Interviewer: A tyrosine sits in a loop of our target, an N-acetyltransferase domain-containing protein, and both helix 2 and helix 3 of the starting minibinder lean on it.

The target sequence is: MSKPHWRPARASDLAAISAIAARIHPALPERAEVLGEKMRLCPDGCSVLDTDQGIVGYGLAHPWMRYRIPPLDGFLRGLPDGADCLYVHDVAVLPDFRGGVVRAYVAEIETLAGASGITTLALVSVYGTRLLWERMGFRTLTADAELRAKLASYGDGATYMLRELAAR

The starting binder is: DDEGDAEEYLEELMEIAAELKADDEFLRYVRRRFRSLVRSGVSSAAAYQQLLDQIEFYAAMWNDSDDEDEDDD

This is the structural model for those sequences.
């Protein structure tokens, strides 16, 4: 198997992205057209992890507002004026692709943020991975009641996290 | 029958996560989530598979070097 590499997602990748999402996130289902909207709204934030045997992962990110969690399985209907973060909606990798592949995708999003004049990355950590995201420079915020209510739909231990990048 | 399988599956999940040197927060998540799924009526085999996939996601984020721990000065 060739070494996996990230490349921009194409419209033709949507079926593979949707299949990977269904396997990795069976408790957090999203329709293919909802995923496809993110690819159309922010193509620079959407990538697939490609190999000579096919796609084995994906990453989806887009501009958004800090302290707001976009709808799960819901259309964004556009990107906000005055977006002040890049929200990493999802990064998913099939089994057996250990190592820095997730970190490599986050590095692509850091570059996009710099090119876009955005100094904050945001995400919701799931599956008890909070401390791994902390190693990547993300920090948990104290959530108000409204944010905690939204987090509950992501399952136990989900946390909203921000990472501040150096201003450029 | 499912009860015996559940304990065996949970032991296996905990061993796999421990071999990855997963942190205590993740280990508690795996145990809690597995038990919650089984209590809600998910078969122990299906719960095992879901948690295995989540352990694999953890491994995909894992840095192979212990020396890259940023909390180490």
């Amino acid at each position: 198997m060739s070494k996996p590499h990230w490349r921009p997602a194409r419209a033709s990748d949507l079926a593979a992205i949707s299949a990977i999402a269904a396997r990795i996130h069976p408790a957090l289902p999203e329709r293919a057209e909802v995923l496809g909207e993110k690819m159309r709204l922010c193509p620079d934030g959407c990538s697939v992890l490609d190999t000579d045997q096919g796609i084995v992962g994906y990453g989806l990110a887009h501009p958004w507002m800090r302290y707001r969690i976009p709808p799960l399985d819901g259309f964004l209907r556009g990107l906000p004026d005055g977006a002040d973060c890049l929200y990493v909606h999802d990064v998913a990798v099939l089994p057996d692709f250990r190592g820095g592949v997730v970190r490599a995708y986050v590095a692509e999003i850091e570059t996009l943020a710099g090119a876009s004049g955005i100094t904050t990355l945001a995400l919701v950590s799931v599956y008890g991975t909070r401390l791994l995201w902390e190693r990547m420079g993300f920090r948990t915020l104290t959530a108000d009641a409204e944010l905690r209510a939204k987090l509950a739909s992501y399952g136990d231990g989900a946390t909203y996290m921000l990472r501040e990048l150096a201003a450029r | 029958d499912d009860e015996g399988d559940a304990e065996e599956y949970l032991e296996e999940l905990m061993e796999i996560a421990a071999e990855l040197k997963a942190d205590d927060e993740f280990l508690r998540y795996v145990r809690r989530r597995f038990r919650s799924l089984v209590r809600s009526g998910v078969s122990s085999a299906a719960a095992y598979q879901q948690l295995l996939d989540q352990i694999e996601f953890y491994a995909a984020m894992w840095n192979d070097s212990d020396d890259e721990d940023e909390d180490d000065d």

What holds them together?

Designer: That tyrosine is the target's Tyr127, contacted by the binder's Phe26, Tyr29, Gln54 and Phe57. The binder's Met61 lies against a largely hydrophobic patch nearby, and salt bridges join binder Glu25, Arg32 and Asp53 to target Arg130, Asp156 and Arg23, respectively. Every structure and every gain, loss or tie here is a computational estimate, not a measurement.

Interviewer: Do Glu25 to Gln and Tyr29 to Arg together improve, impair or maintain binding?

Designer: They are predicted to impair it. In the parent sequence, meaning the best design so far, Glu25 pairs with the target's Arg130 and Tyr29 rests on its Tyr127 and Gly128. The variant has no reliable docked structure. Losing a charge pair or an aromatic surface could each matter, but their effects can't be separated.

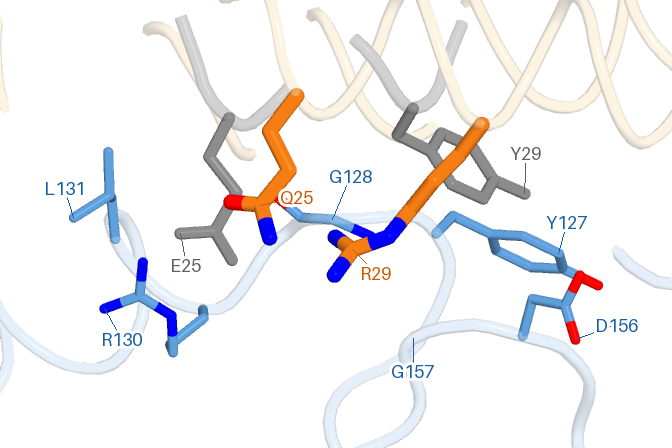
Tyr29 to Arg and Glu25 to Gln near target Tyr127, Gly128 and Arg130, with old side chains gray, new ones orange and target residues blue. Dashes in these pictures mark polar contacts in a single prediction; the text goes by what most predictions agree on, which may be fewer bonds.

Interviewer: What's the verdict on Leu20 to Asn?

Designer: Unfavorable, with weaker predicted binding. Leu20, in helix 1, only grazes the target's Arg98, and the variant can't be placed with confidence. So faint a contact explains little; perhaps the leucine supports the binder's own fold.

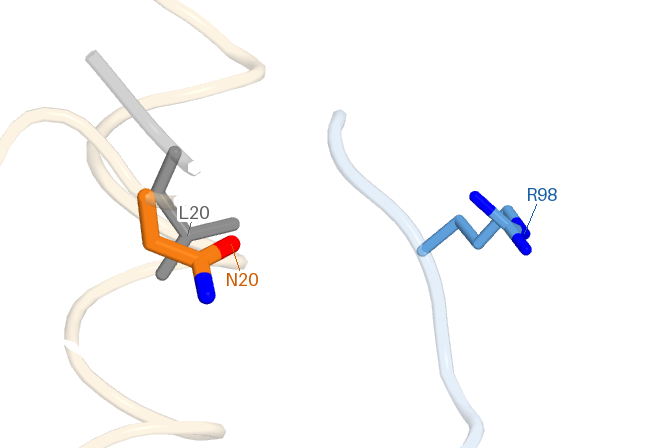
Leu20 to Asn beside target Arg98.

Interviewer: Would Gln50 to Ala be expected to raise or lower binding?

Designer: Lower it, most likely. Gln50, in helix 3, lies against the target's Pro26. Alanine may be too short to reach it, though the variant's position is too uncertain to tell.

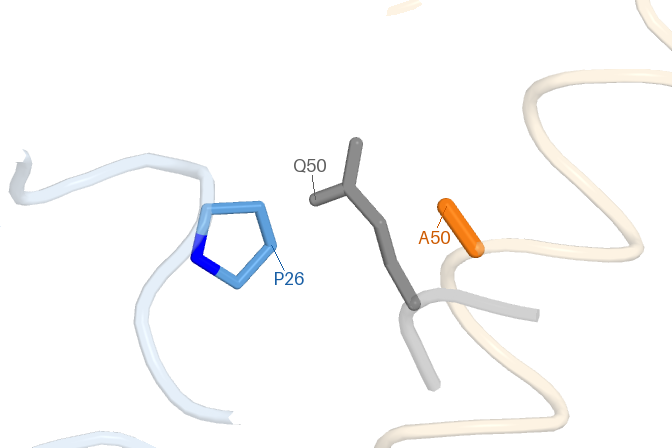
Gln50 to Ala beside target Pro26.

Interviewer: Any binding penalty from Glu25 to Asp?

Designer: Yes, a predicted penalty, and no dependable binding mode emerges. Aspartate keeps the negative charge but is one carbon shorter, so the salt bridge to the target's Arg130 may depend on glutamate's reach.

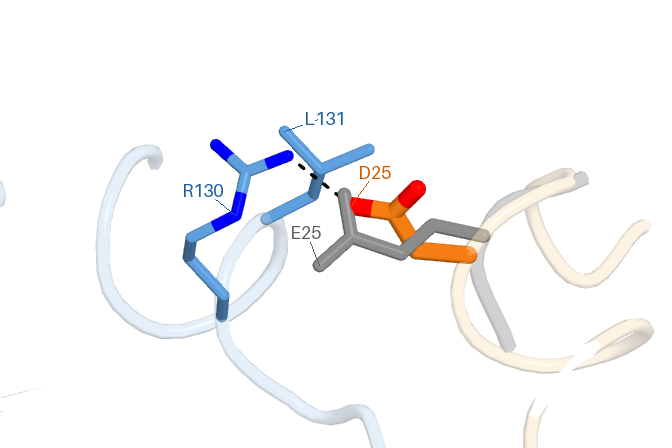
Glu25 to Asp near target Arg130 and Leu131.

Interviewer: Is the Gln54 to Phe variant a stronger binder than the parent sequence?

Designer: No, it is predicted to be weaker. Gln54 sits against the target's Tyr127, while the variant doesn't settle convincingly on the target. A rigid ring may crowd a spot that suits a flexible polar side chain.

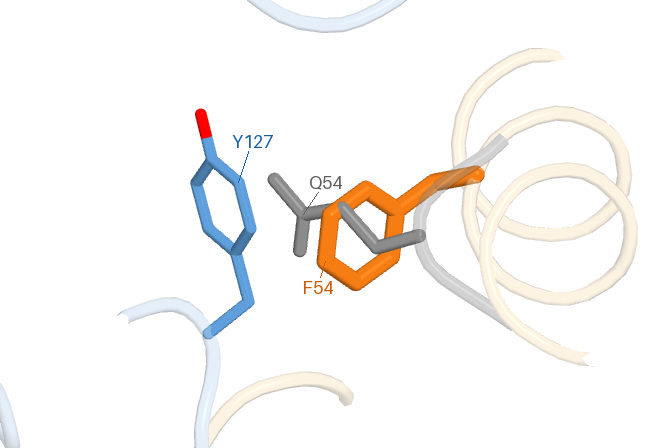
Gln54 to Phe beside target Tyr127.

Interviewer: How do you expect Gln50 to Met to affect binding?

Designer: It likely impairs it. The placement becomes uncertain, so nothing shows whether the contact with the target's Pro26 survives. Methionine is about as long as glutamine, which means length alone can't explain both substitutions here. The polar amide may matter in this parent sequence.

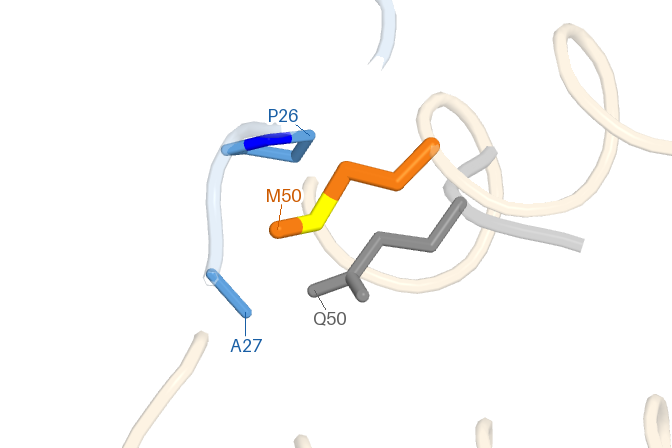
Gln50 to Met near target Pro26 and Ala27.

Interviewer: And the verdict on Glu25 to Gln with Asp53 to Glu?

Designer: Unfavorable: binding is modelled as weaker, without a trustworthy complex. Both positions form salt bridges in the parent sequence, to the target's Arg130 and Arg23. One loses its charge and the other grows longer, and neither can be singled out.

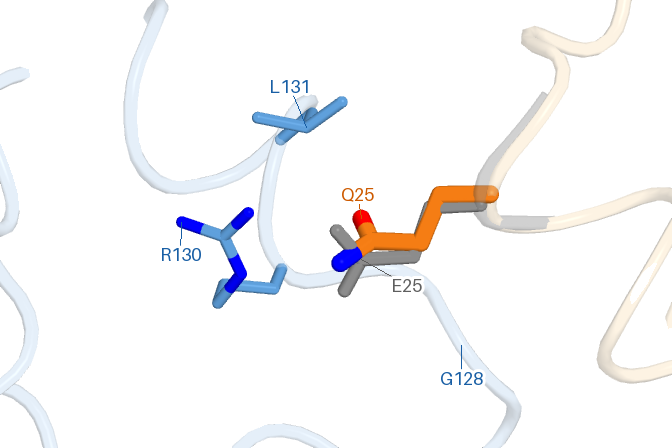
Glu25 to Gln near target Gly128, Arg130 and Leu131, with the variant laid onto the earlier design's pose.

Interviewer: Should Asn63 to Pro raise or lower binding?

Designer: Raise it, by prediction, so this becomes the parent sequence. Asn63, in the loop after helix 3, has no lasting target contact, and proline merely brushes the target's Gly99. Elsewhere, binder Glu56 gains a hydrogen bond to the backbone of target Asp96, binder Ala60 meets target Val93, and binder Gln50 stops packing against Pro26. Proline restricts the backbone, so I infer that it adjusts how the helix sits.

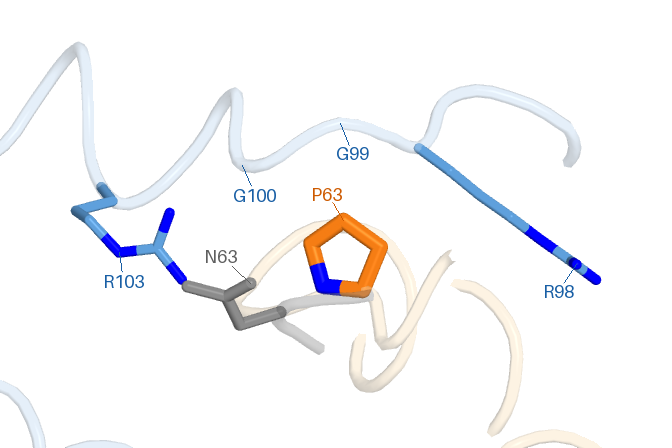
Asn63 to Pro near target Arg98, Gly99, Gly100 and Arg103.

Interviewer: Is there a penalty for Phe57 to Tyr with Trp62 to Leu?

Designer: None; the pair brings a large predicted bonus, and both are carried forward. In the parent sequence, Phe57 contacts the target's Val91, Val102 and Thr129. Tyr57 keeps Thr129 and otherwise lies against Ile24, His25, Val126 and Tyr127. Its hydroxyl may suit those partly polar surroundings. Trp62 rests on the target's Arg103, Leu132 and Met136, whereas the smaller leucine rests on Arg98.

Binder Glu56 also loses its hydrogen bond to Asp96 and a salt bridge to Arg98, and binder Ala60 eases off Val93. The helix appears to reseat, but neither substitution can take the credit alone.

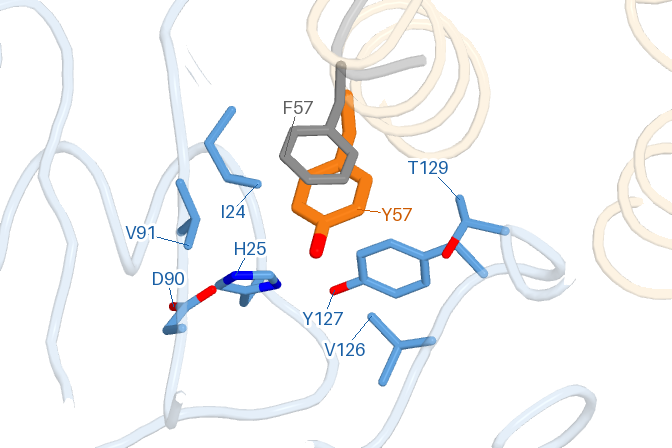
Phe57 to Tyr among target Ile24, His25, Val91, Val126, Tyr127 and Thr129.

Interviewer: Does combining Phe26 to Gly with Glu56 to Phe give a stronger binder?

Designer: No, a far weaker one in the predictions. Phe26 covers the target's Tyr127 and Gly128, while glycine hardly reaches Gly128. Position 56 contacts the target's Pro95 either way. New contacts from binder Asp53, Tyr57 and Tyr58, to target Arg23, Ala92 and Gly128 respectively, don't compensate. I suspect the missing ring, and glycine can also loosen a helix, but Phe56 may contribute.

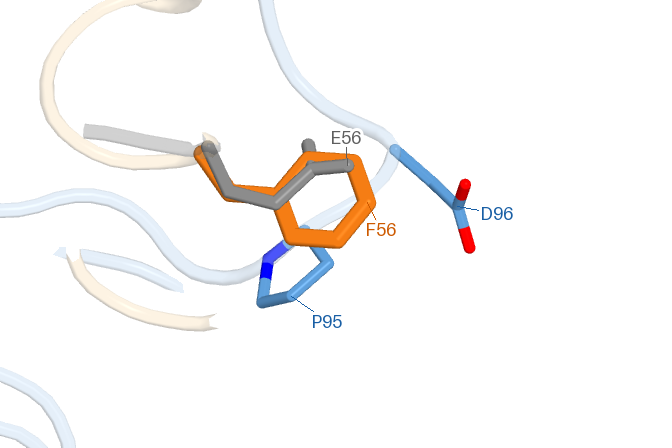
Glu56 to Phe near target Pro95 and Asp96.

Interviewer: Does Ala60 to Gln improve, impair or maintain binding?

Designer: It likely maintains it, so Ala60 stays. Alanine lightly touches the target around Val93, Arg98 and Val102. Glutamine hydrogen-bonds to the backbone of Val91 and Val93 and lies against Ala92 and Val93, while its own backbone bonds to Gly99. Meanwhile, binder Glu56 leaves Pro95. The new bonds may only repay that loss and the cost of stripping water from an amide.

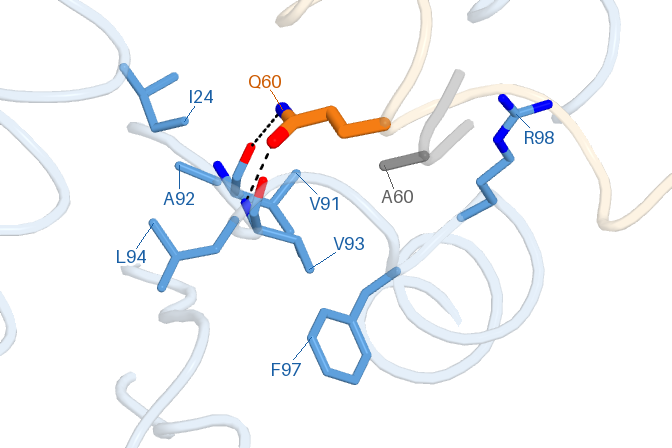
Ala60 to Gln near target Val91, Ala92, Val93 and Arg98.

Interviewer: What's the call on Asp64 to Ser?

Designer: Indifferent, with no real predicted change, and the parent sequence keeps Asp64. Either residue in this binder loop lies against the target's Gly99, which suggests that the charge matters little.

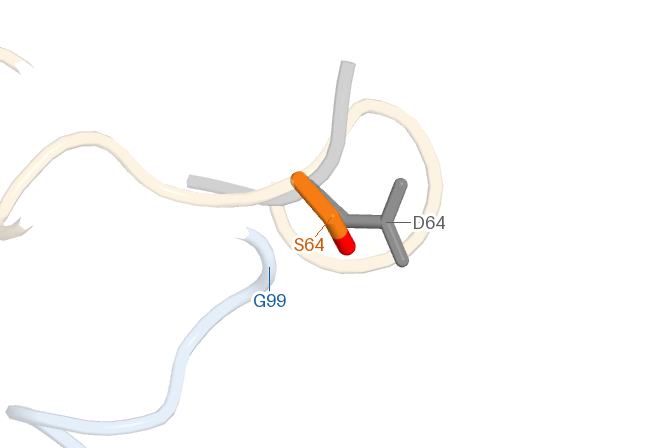
Asp64 to Ser beside target Gly99.

Interviewer: Would you expect Asp53 to Gly to raise or lower binding?

Designer: Raise it, most likely, and Gly53 joins the parent sequence. Asp53, in helix 3, forms a salt bridge with the target's Arg23, whereas glycine makes no persistent contact. The contacts don't explain the gain, though they suggest this bridge is dispensable.

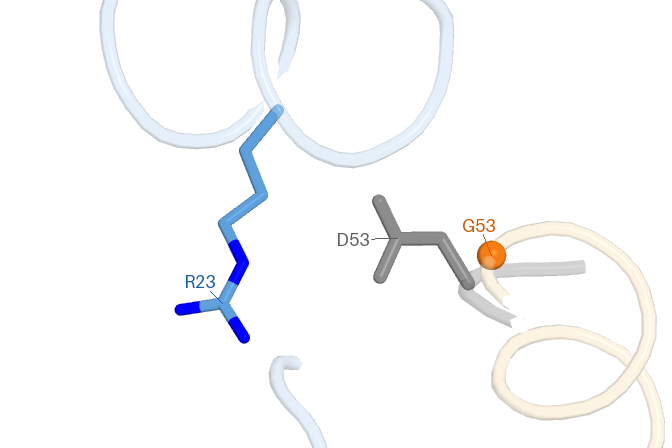
Asp53 to Gly beside target Arg23.

Interviewer: Any penalty from Val42 to Thr?

Designer: None predicted, and no bonus either, so Val42 remains. The two side chains have similar shapes, and neither engages the target steadily from this binder loop.

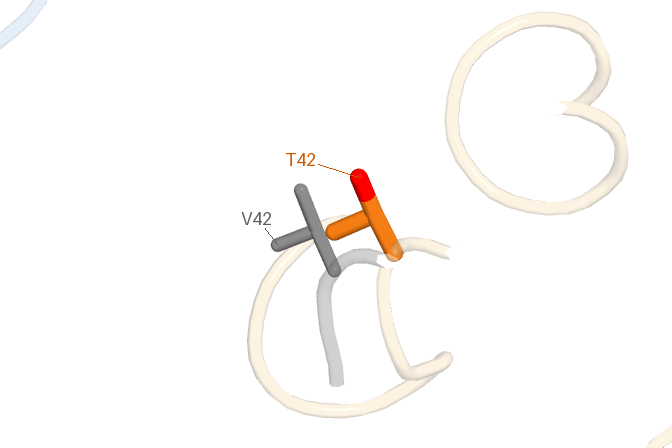
Val42 to Thr, with no target residue close enough to be drawn.

Interviewer: Is the variant with Gln50 to Asn and Ala60 to Glu stronger than the parent sequence?

Designer: No, it is predicted to be much weaker. Position 50 skims the target's Ala27 before and after. Glu60 replaces alanine's light contacts by lying against the target's Val93, Leu94 and Pro95 and hydrogen-bonding to the backbone of Asp96 and Phe97. Since neutral glutamine is tolerated, confining a negative charge near Asp96 may be costly. However, the other substitutions at position 50 also fare poorly, so the blame stays uncertain.

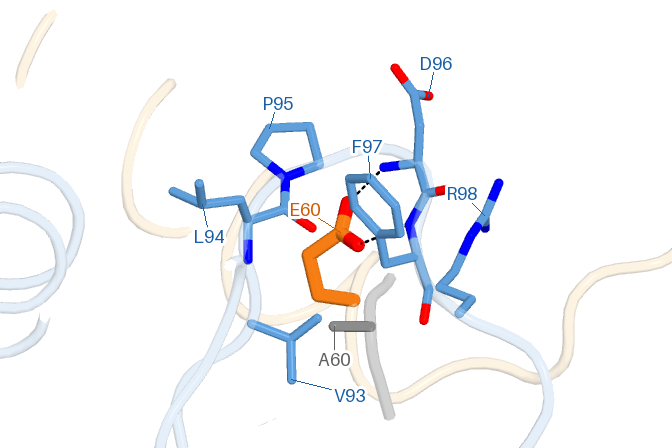
Ala60 to Glu near target Val93, Leu94, Pro95, Asp96 and Phe97.

Interviewer: Which design is best overall?

Designer: The one carrying Asp53 to Gly, Phe57 to Tyr, Trp62 to Leu and Asn63 to Pro. It is predicted to bind far better than the start, with a confidently modelled interface.

Its sequence is: DDEGDAEEYLEELMEIAAELKADDEFLRYVRRRFRSLVRSGVSSAAAYQQLLGQIEYYAAMLPDSDDEDEDDD

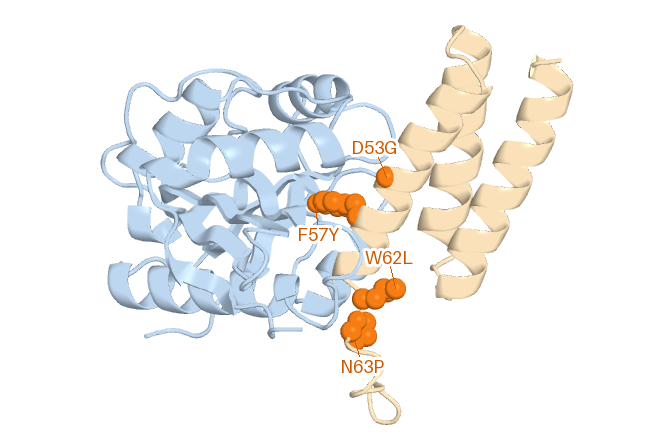
The whole final complex, with the target pale blue, the binder pale orange and side chains that differ from the start as orange spheres.

Interviewer: What does this target want from a binder?

Designer: The predictions favor aromatic rings around the target's Tyr127, supplied by binder Phe26, Tyr29 and Tyr57, with flexible Gln54 alongside. Binder Tyr58 covers target Leu132, and binder Met61 offers a hydrophobic side chain to Val102, Thr129, Leu132 and Trp133, though neither is varied here. A full-length glutamate at binder position 25 suits target Arg130, and binder Arg32 pairs with target Asp156.

Within the binder, the predictions also favor proline at 63, leucine at 62 together with Tyr57, and glycine at 53. They argue against shortening Glu25, putting phenylalanine at 54, or replacing Leu20 with asparagine, and for caution at Gln50. Less certainly, because these come from paired substitutions, they discourage removing the rings at 26 and 29 or placing a negative charge at 60. Extra hydrogen bonds alone don't guarantee better predicted binding.